Mutating a nanobody against an ArsR family regulator

The target is an ArsR family transcriptional regulator from Streptomycetaceae.

Target sequence: MDFRITAEEEAFVFRLAELLDDGTQPLETQLVEELGPDIRQQLEGLKAKGWILVREAADGMMVVDLTGPAWKAVRSRRDVGR

Starting nanobody, numbered sequentially along the chain: QVQLQESGGGLVQAGGSLRLSCTTSGRTDSIYELSWFRQAPGEEREFVGAIRGRDGNTYYADSVKGRFTISRDNAKNTFYLQMNSLKTEDTAVYYCAAELPNADGTSLEDYYWGQGTQVTVSS

This is the structural model for those sequences.
Amino acid sequence: MDFRITAEEEAFVFRLAELLDDGTQPLETQLVEELGPDIRQQLEGLKAKGWILVREAADGMMVVDLTGPAWKAVRSRRDVGR
Amino acid sequence: QVQLQESGGGLVQAGGSLRLSCTTSGRTDSIYELSWFRQAPGEEREFVGAIRGRDGNTYYADSVKGRFTISRDNAKNTFYLQMNSLKTEDTAVYYCAAELPNADGTSLEDYYWGQGTQVTVSS
Repeated sequence: MDFRITAEEEAFVFRLAELLDDGTQPLETQLVEELGPDIRQQLEGLKAKGWILVREAADGMMVVDLTGPAWKAVRSRRDVGR
Repeated sequence: QVQLQESGGGLVQAGGSLRLSCTTSGRTDSIYELSWFRQAPGEEREFVGAIRGRDGNTYYADSVKGRFTISRDNAKNTFYLQMNSLKTEDTAVYYCAAELPNADGTSLEDYYWGQGTQVTVSS
């Protein structure tokens, strides 16, 4: 996993973590409605960096979870500030 | 890979209870999620509920919430579906299915399926 992410990617990861903690596995089209049109590129970037676990659905990419290392990194960043 | 075998199906009266088992073998420590599905004749396969491998959290379809409970026994590599307050519309073949990550851990592969076990609820 690549721990180097931009501030925009970090905010997106924290939002994904909130949705996943609430029991939602967000679909790309749902994220576009909430967060705007550049979602696919952001998801592909996080996938390539090893932050998200995905499933390809007929209507786009679904985020099924963060990876184990990503959960540890998210919790560490929440605890120590940014 | 992973192999799955369901057991515990049978005939039960409405209002009764039944517990299904799904025994797993192979890459059992890599299971991301274990799900139960059901299919009545002439209908599409319907999601029943699932248990997350990472944290043991459970999710259920609305039609079974409050009546069905999924649990696991790691020592036996077995997952359970406890079905209470059974109704005739619960009659179906029940399948367990497992999702595992691909080799690089970034995407889930298709489900691995068991062969199914018949549950028949009589009035």

All structures and outcomes here are computed rather than measured, and real binding may differ.

The first mutant changes binder tyrosine 32 to lysine and glutamate 33 to threonine in CDR1. Judged against the starting design, it is predicted to bind less well. Tyr32 lies against target Leu53, Val64 and Asp65 and hydrogen-bonds to the Val64 backbone, while binder Glu33 has no stable contact. The mutant cannot be placed reliably, and neither mutation can be singled out.

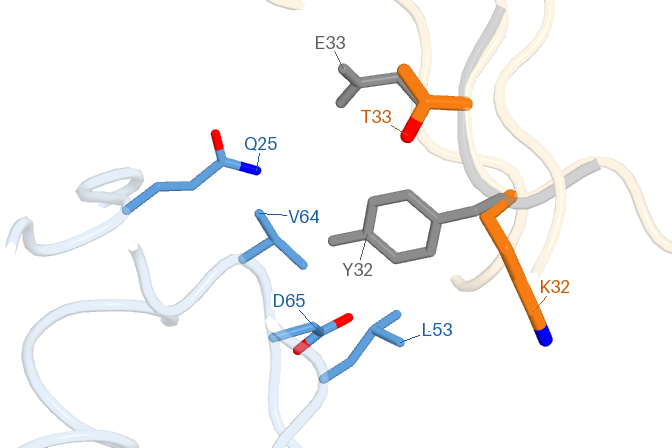
Tyrosine 32 to lysine and glutamate 33 to threonine on the earlier pose, with old side chains gray, new ones orange and target Gln25, Leu53, Val64 and Asp65 blue. Only one of the repeated predictions is pictured each time, with dashes for its possible hydrogen bonds; the text follows the consensus of the predictions, so the two can differ.

Threonine 106 to tyrosine, in CDR3, leaves the nanobody a weaker predicted binder. Thr106 rests against target Lys47 and shares a backbone hydrogen bond with target Val54. No dependable pose shows what the larger ring does.

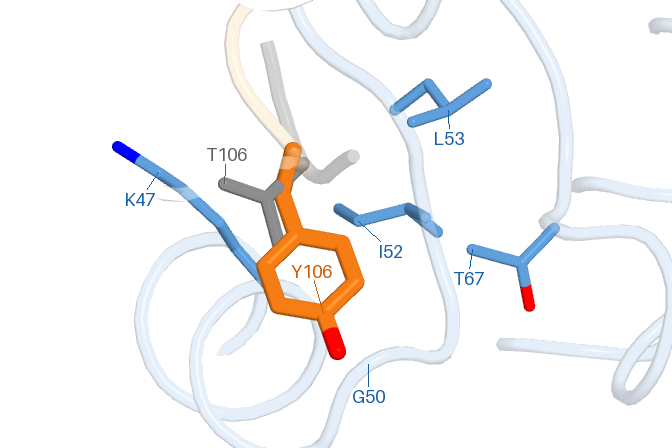
Threonine 106 to tyrosine, with target Lys47, Gly50, Ile52, Leu53 and Thr67.

With alanine 103 to glutamate and tyrosine 111 to proline in CDR3, modelled binding is enhanced. Neither position has a steady target contact before or after, so contacts do not explain the gain. Proline might stiffen the loop, but its effect is not isolated. This mutant becomes the current lead.

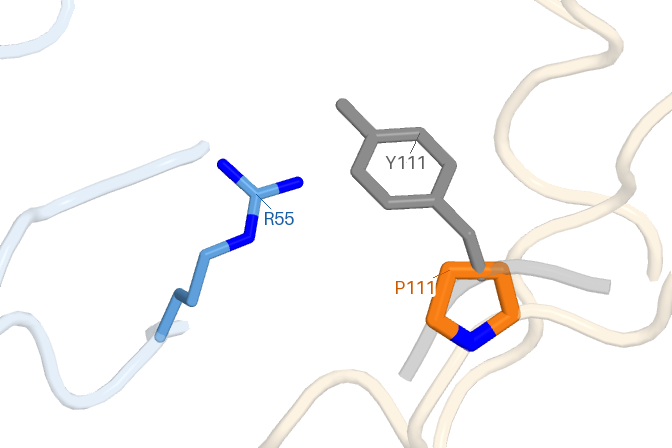
Tyrosine 111 to proline, with target Arg55.

The prediction for serine 107 to threonine, in CDR3, is a gain in binding. Ser107 only brushes target Lys47, Leu53 and Val54, whereas Thr107 settles against Val54. Its added methyl group probably suits that nonpolar side chain. Although binder Arg54 loses its contact with target Trp71, the mutation is kept.

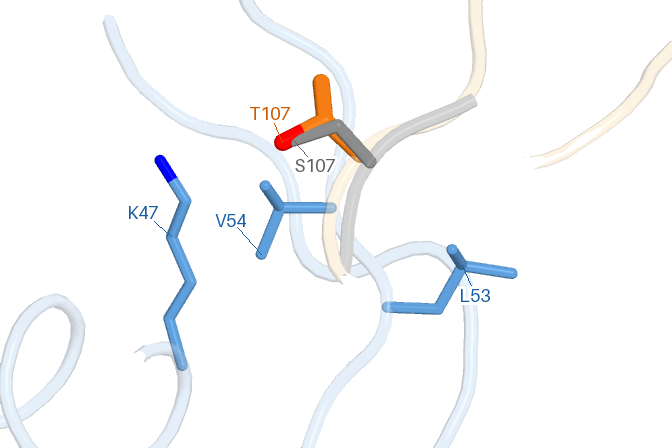
Serine 107 to threonine, with target Lys47, Leu53 and Val54.

After tyrosine 32 to alanine, the binder is expected to hold the target about as tightly as the current lead does. The ring's packing and its hydrogen bond, now to target Asp65, give way to a light touch on target Leu53. New contacts may compensate: binder Glu33 engages target Gln25 and Arg55, and binder Arg52 bonds to the target Leu20 backbone. The lead keeps Tyr32.

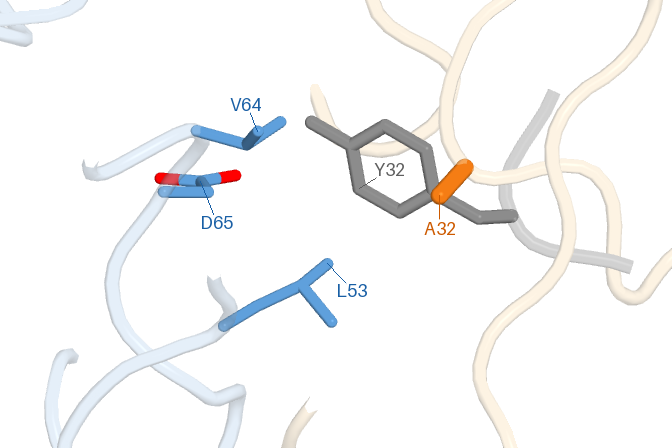
Tyrosine 32 to alanine, with target Leu53, Val64 and Asp65.

Against the current lead, tyrosine 32 to histidine with arginine 54 to tyrosine, in CDR2, lowers predicted binding. His32 retains target Leu53 and the hydrogen bond to Asp65 but loses Val64. Tyr54 leans on target Gly68, giving up arginine's salt bridge to Asp65. Either the smaller ring or the missing charge could be responsible.

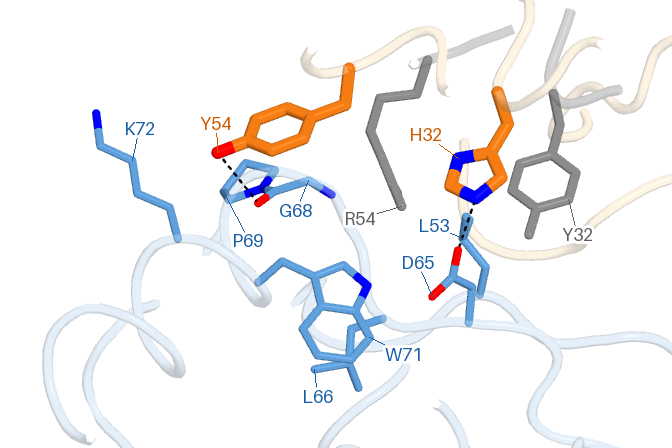
Tyrosine 32 to histidine and arginine 54 to tyrosine, with target Leu53, Asp65, Gly68 and Trp71.

Proline 101 to methionine with threonine 107 to leucine, both in CDR3, makes a far weaker predicted binder. In the lead, Pro101 grazes target Leu53 and Thr107 meets target Val54. The mutant has no trustworthy pose, so a looser loop or crowding at 107 are only possibilities.

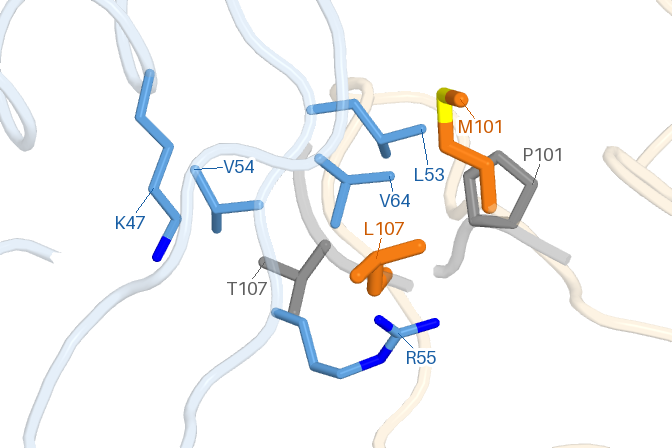
Proline 101 to methionine and threonine 107 to leucine on the earlier pose, with target Lys47, Leu53, Val54, Arg55 and Val64.

For tyrosine 32 to arginine, computed binding is greatly diminished. Tyr32 covers target Leu53 and Val64 beside Asp65, while the arginine's placement is uncertain. Since alanine is tolerated, losing the ring seems an insufficient explanation. A long, charged side chain may suit this largely nonpolar patch poorly, despite the nearby aspartate.

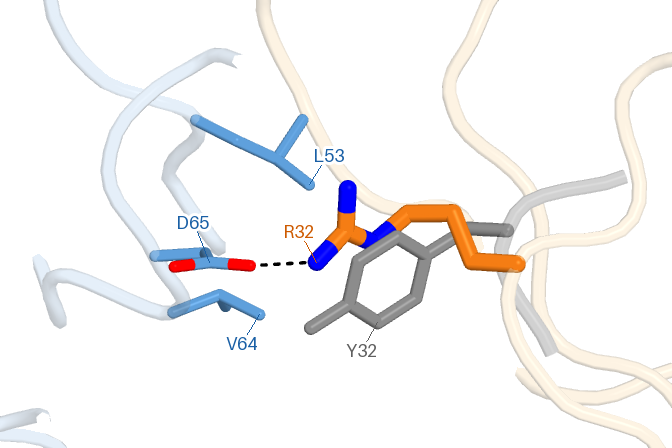
Tyrosine 32 to arginine, with target Leu53, Val64 and Asp65.

The call for threonine 106 to tryptophan with threonine 107 to leucine is a large predicted loss. The threonines lie against target Lys47 and Val54, with residue 106 bonded to the Val54 backbone. Adjacent bulky residues might disrupt that pairing, but no reliable pose confirms it.

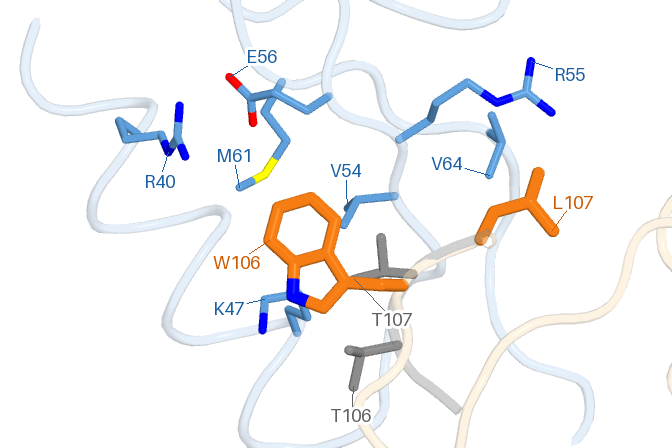
Threonine 106 to tryptophan and threonine 107 to leucine, with target Lys47, Val54, Arg55 and Val64.

After glutamate 99 to tryptophan, in CDR3, the binder is expected to hold on far more loosely than the current lead. Glu99 forms a salt bridge with target Arg55, whereas Trp99 merely lies against it. Binder Thr107 gains a hydrogen bond to target Lys47, but the lost charge pairing appears to matter more.

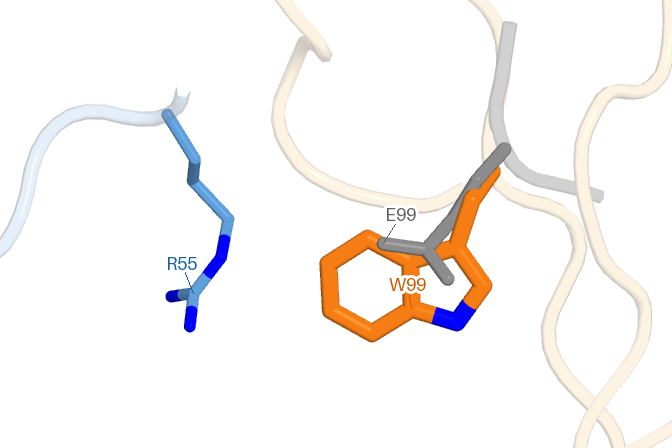
Glutamate 99 to tryptophan, with target Arg55.

Compared with the current lead, proline 111 to tryptophan confers diminished predicted binding. Neither residue steadily touches the target, so contacts offer no explanation. The result is compatible with proline helping to shape CDR3.

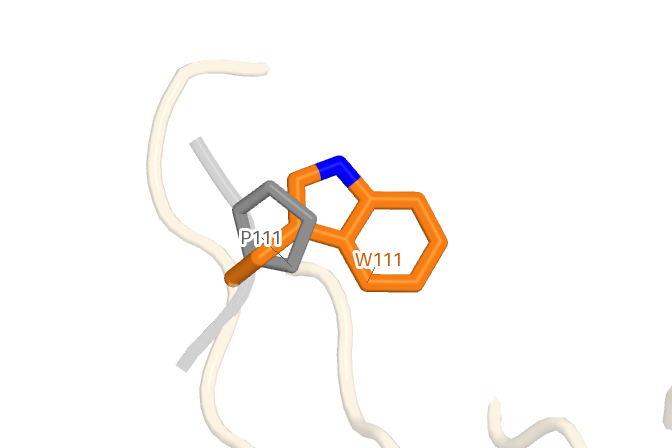
Proline 111 to tryptophan, with no target residue near enough to draw.

Arginine 54 to lysine with leucine 108 to tyrosine, in CDR3, leaves a much weaker binder in the model. Arg54 pairs with target Asp65, while Leu108 nestles against target Leu53 and Val64 and bonds backbone to backbone with Val54. Lysine preserves the charge, but the mutant's pose is unresolved and the effects cannot be separated here.

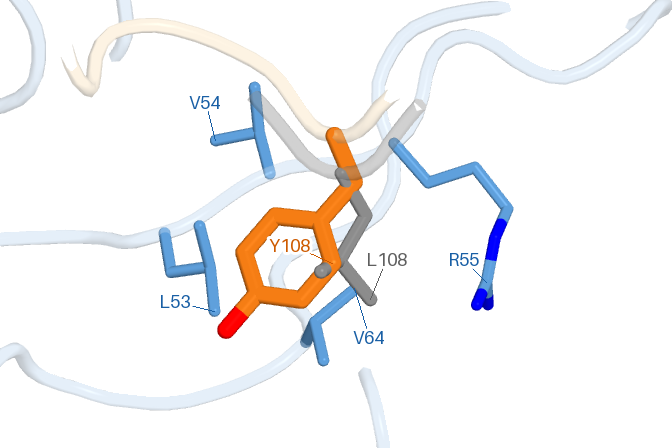
Leucine 108 to tyrosine in the double mutant, laid on the earlier pose, with target Leu53, Val54, Arg55 and Val64.

With leucine 108 to tyrosine alone, predicted binding is sharply diminished, again without a reliable pose. This mutation is therefore enough to produce a loss like the previous one. The nonpolar site at target Leu53 and Val64 probably fits leucine better than a longer ring with a polar tip.

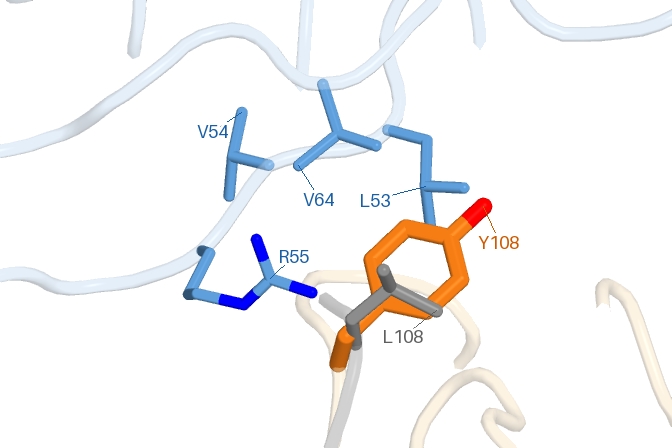
Leucine 108 to tyrosine on the earlier pose, with target Leu53, Val54, Arg55 and Val64.

The binding prediction for glycine 53 to leucine, in CDR2, with threonine 106 to tyrosine is a gain. Binder position 53 has no stable contact either way. Tyr106 keeps the backbone bond to target Val54 and extends its packing from Lys47 to target Gly50, Leu53 and Thr67. Binder Arg54 regains target Trp71, and target Lys47 gains a salt bridge from binder Asp104 and a hydrogen bond from binder Thr107. The same tyrosine fares worse in the starting design, so its value seems to depend on the new leucine, the mutations kept since, or both. Both mutations join the lead.

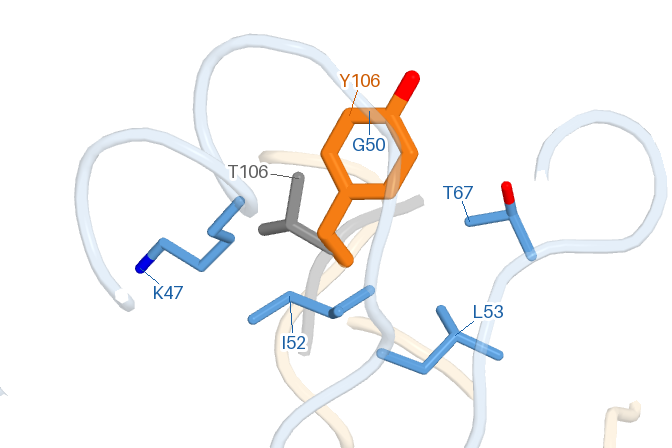
Threonine 106 to tyrosine in the double mutant, with target Lys47, Gly50, Ile52, Leu53 and Thr67.

After glycine 105 to isoleucine, in CDR3, the modelled grip is looser than the current lead's. A faint contact with target Leu53 becomes a faint one with Lys47. Binder Glu33 and Arg52 gain polar contacts, but binder Asp104 loses target Lys47 and binder Arg54 loses target Trp71. Glycine may permit a loop shape that branched isoleucine resists.

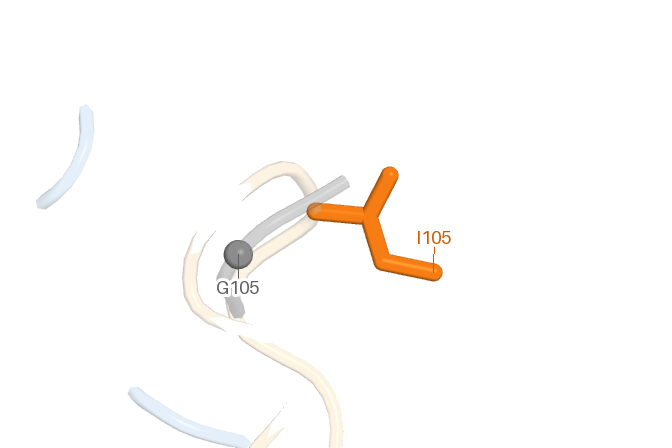
Glycine 105 to isoleucine, with no target residue near enough to draw.

Judged against the current lead, glutamate 33 to leucine improves predicted binding. Neither residue steadily contacts the target, so the effect looks indirect. Binder Leu108 now also lies against target Arg55, which gains a hydrogen bond from the backbone of binder Glu109. Leu33 is carried forward.

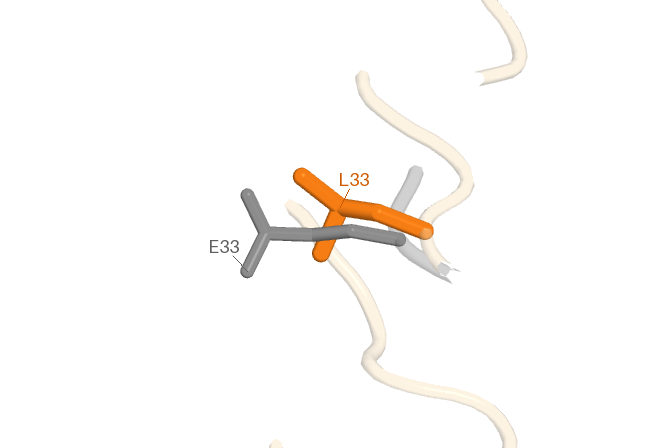
Glutamate 33 to leucine, with no target residue near enough to draw.

Tyrosine 32 to isoleucine with threonine 107 to glycine yields a far weaker predicted binder. Ile32 only skims target Leu53 and Val64 and loses Asp65, while Gly107 gives up target Lys47 and Val54. The pose shifts, bringing binder Arg52 against target Leu20 and Asp65. Binder Asp104 and Tyr106 lose target Lys47, and Tyr106's backbone bond breaks. Trimming both side chains may remove the support that aligns CDR3.

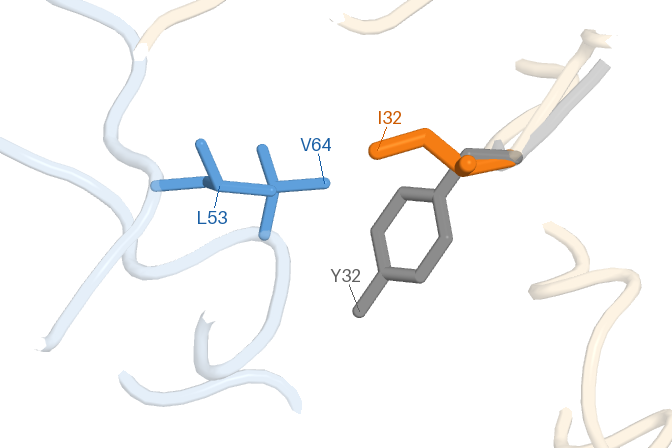
Tyrosine 32 to isoleucine, with the old binder laid on the new pose beside target Leu53 and Val64.

For tyrosine 32 to isoleucine with arginine 54 to serine, computed binding is greatly diminished. Of tyrosine's partners, Ile32 keeps only target Leu53. Ser54 hydrogen-bonds to target Asp65 but lacks the salt bridge and the contact with Trp71, and binder Glu109 loses target Arg55. Binder Arg52 takes over the Asp65 salt bridge and binder Tyr59 meets target Gly23, apparently without making up the difference.

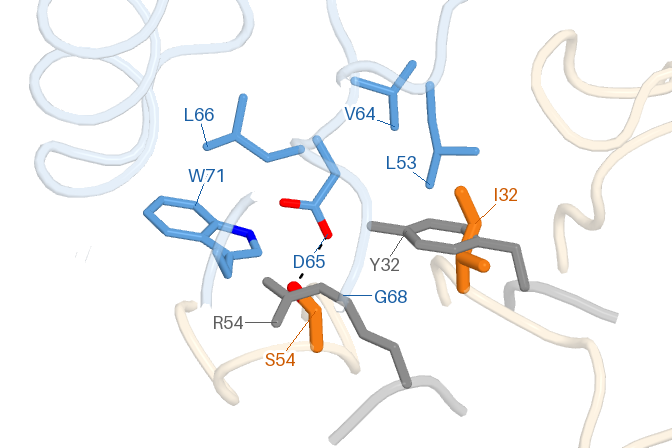
Tyrosine 32 to isoleucine and arginine 54 to serine, with target Leu53, Val64, Asp65 and Trp71.

The best design carries Leu33, Leu53, Glu103, Tyr106, Thr107 and Pro111. It is predicted to bind far better than the starting nanobody, with a confidently modelled interface.

Final sequence: QVQLQESGGGLVQAGGSLRLSCTTSGRTDSIYLLSWFRQAPGEEREFVGAIRLRDGNTYYADSVKGRFTISRDNAKNTFYLQMNSLKTEDTAVYYCAAELPNEDGYTLEDPYWGQGTQVTVSS

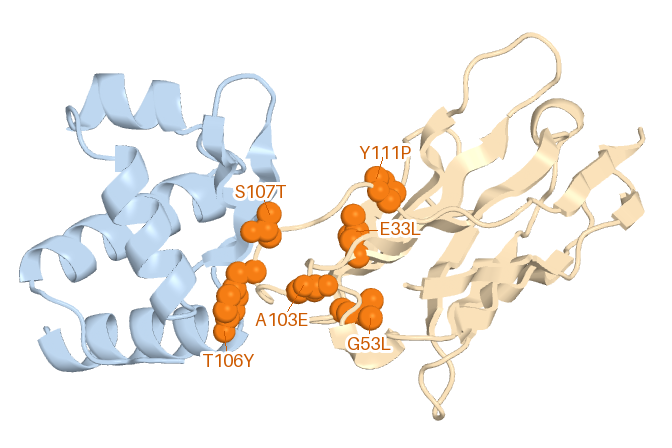
The final complex, with the target pale blue, the binder pale orange and side chains that differ from the start as orange spheres.

The predictions favor a binder whose CDR3 backbone pairs with the target strand at Val54 through positions 106 and 108. They favor leucine at 108 against target Leu53, Arg55 and Val64, and compact threonine at 107 between target Lys47 and Val54. Tyrosine at 106 adds packing, though it is favored only alongside other mutations. Binder Tyr32 covers the nonpolar patch and bonds to target Asp65, although alanine does about as well in a design that still has Glu33.

Around this core, the predictions favor complementary charges: binder Glu99 with target Arg55, binder Asp104 with target Lys47, and binder Arg54 with target Asp65. They also prefer binder Leu33, Gly105 and Pro111, despite little direct contact. The changes to avoid are arginine at 32, tryptophan at 99 or 111, isoleucine at 105 and tyrosine at 108. Leucine or glycine at 107, isoleucine or lysine at 32 and uncharged residues at 54 are also suspect, though they are tested only in double mutants.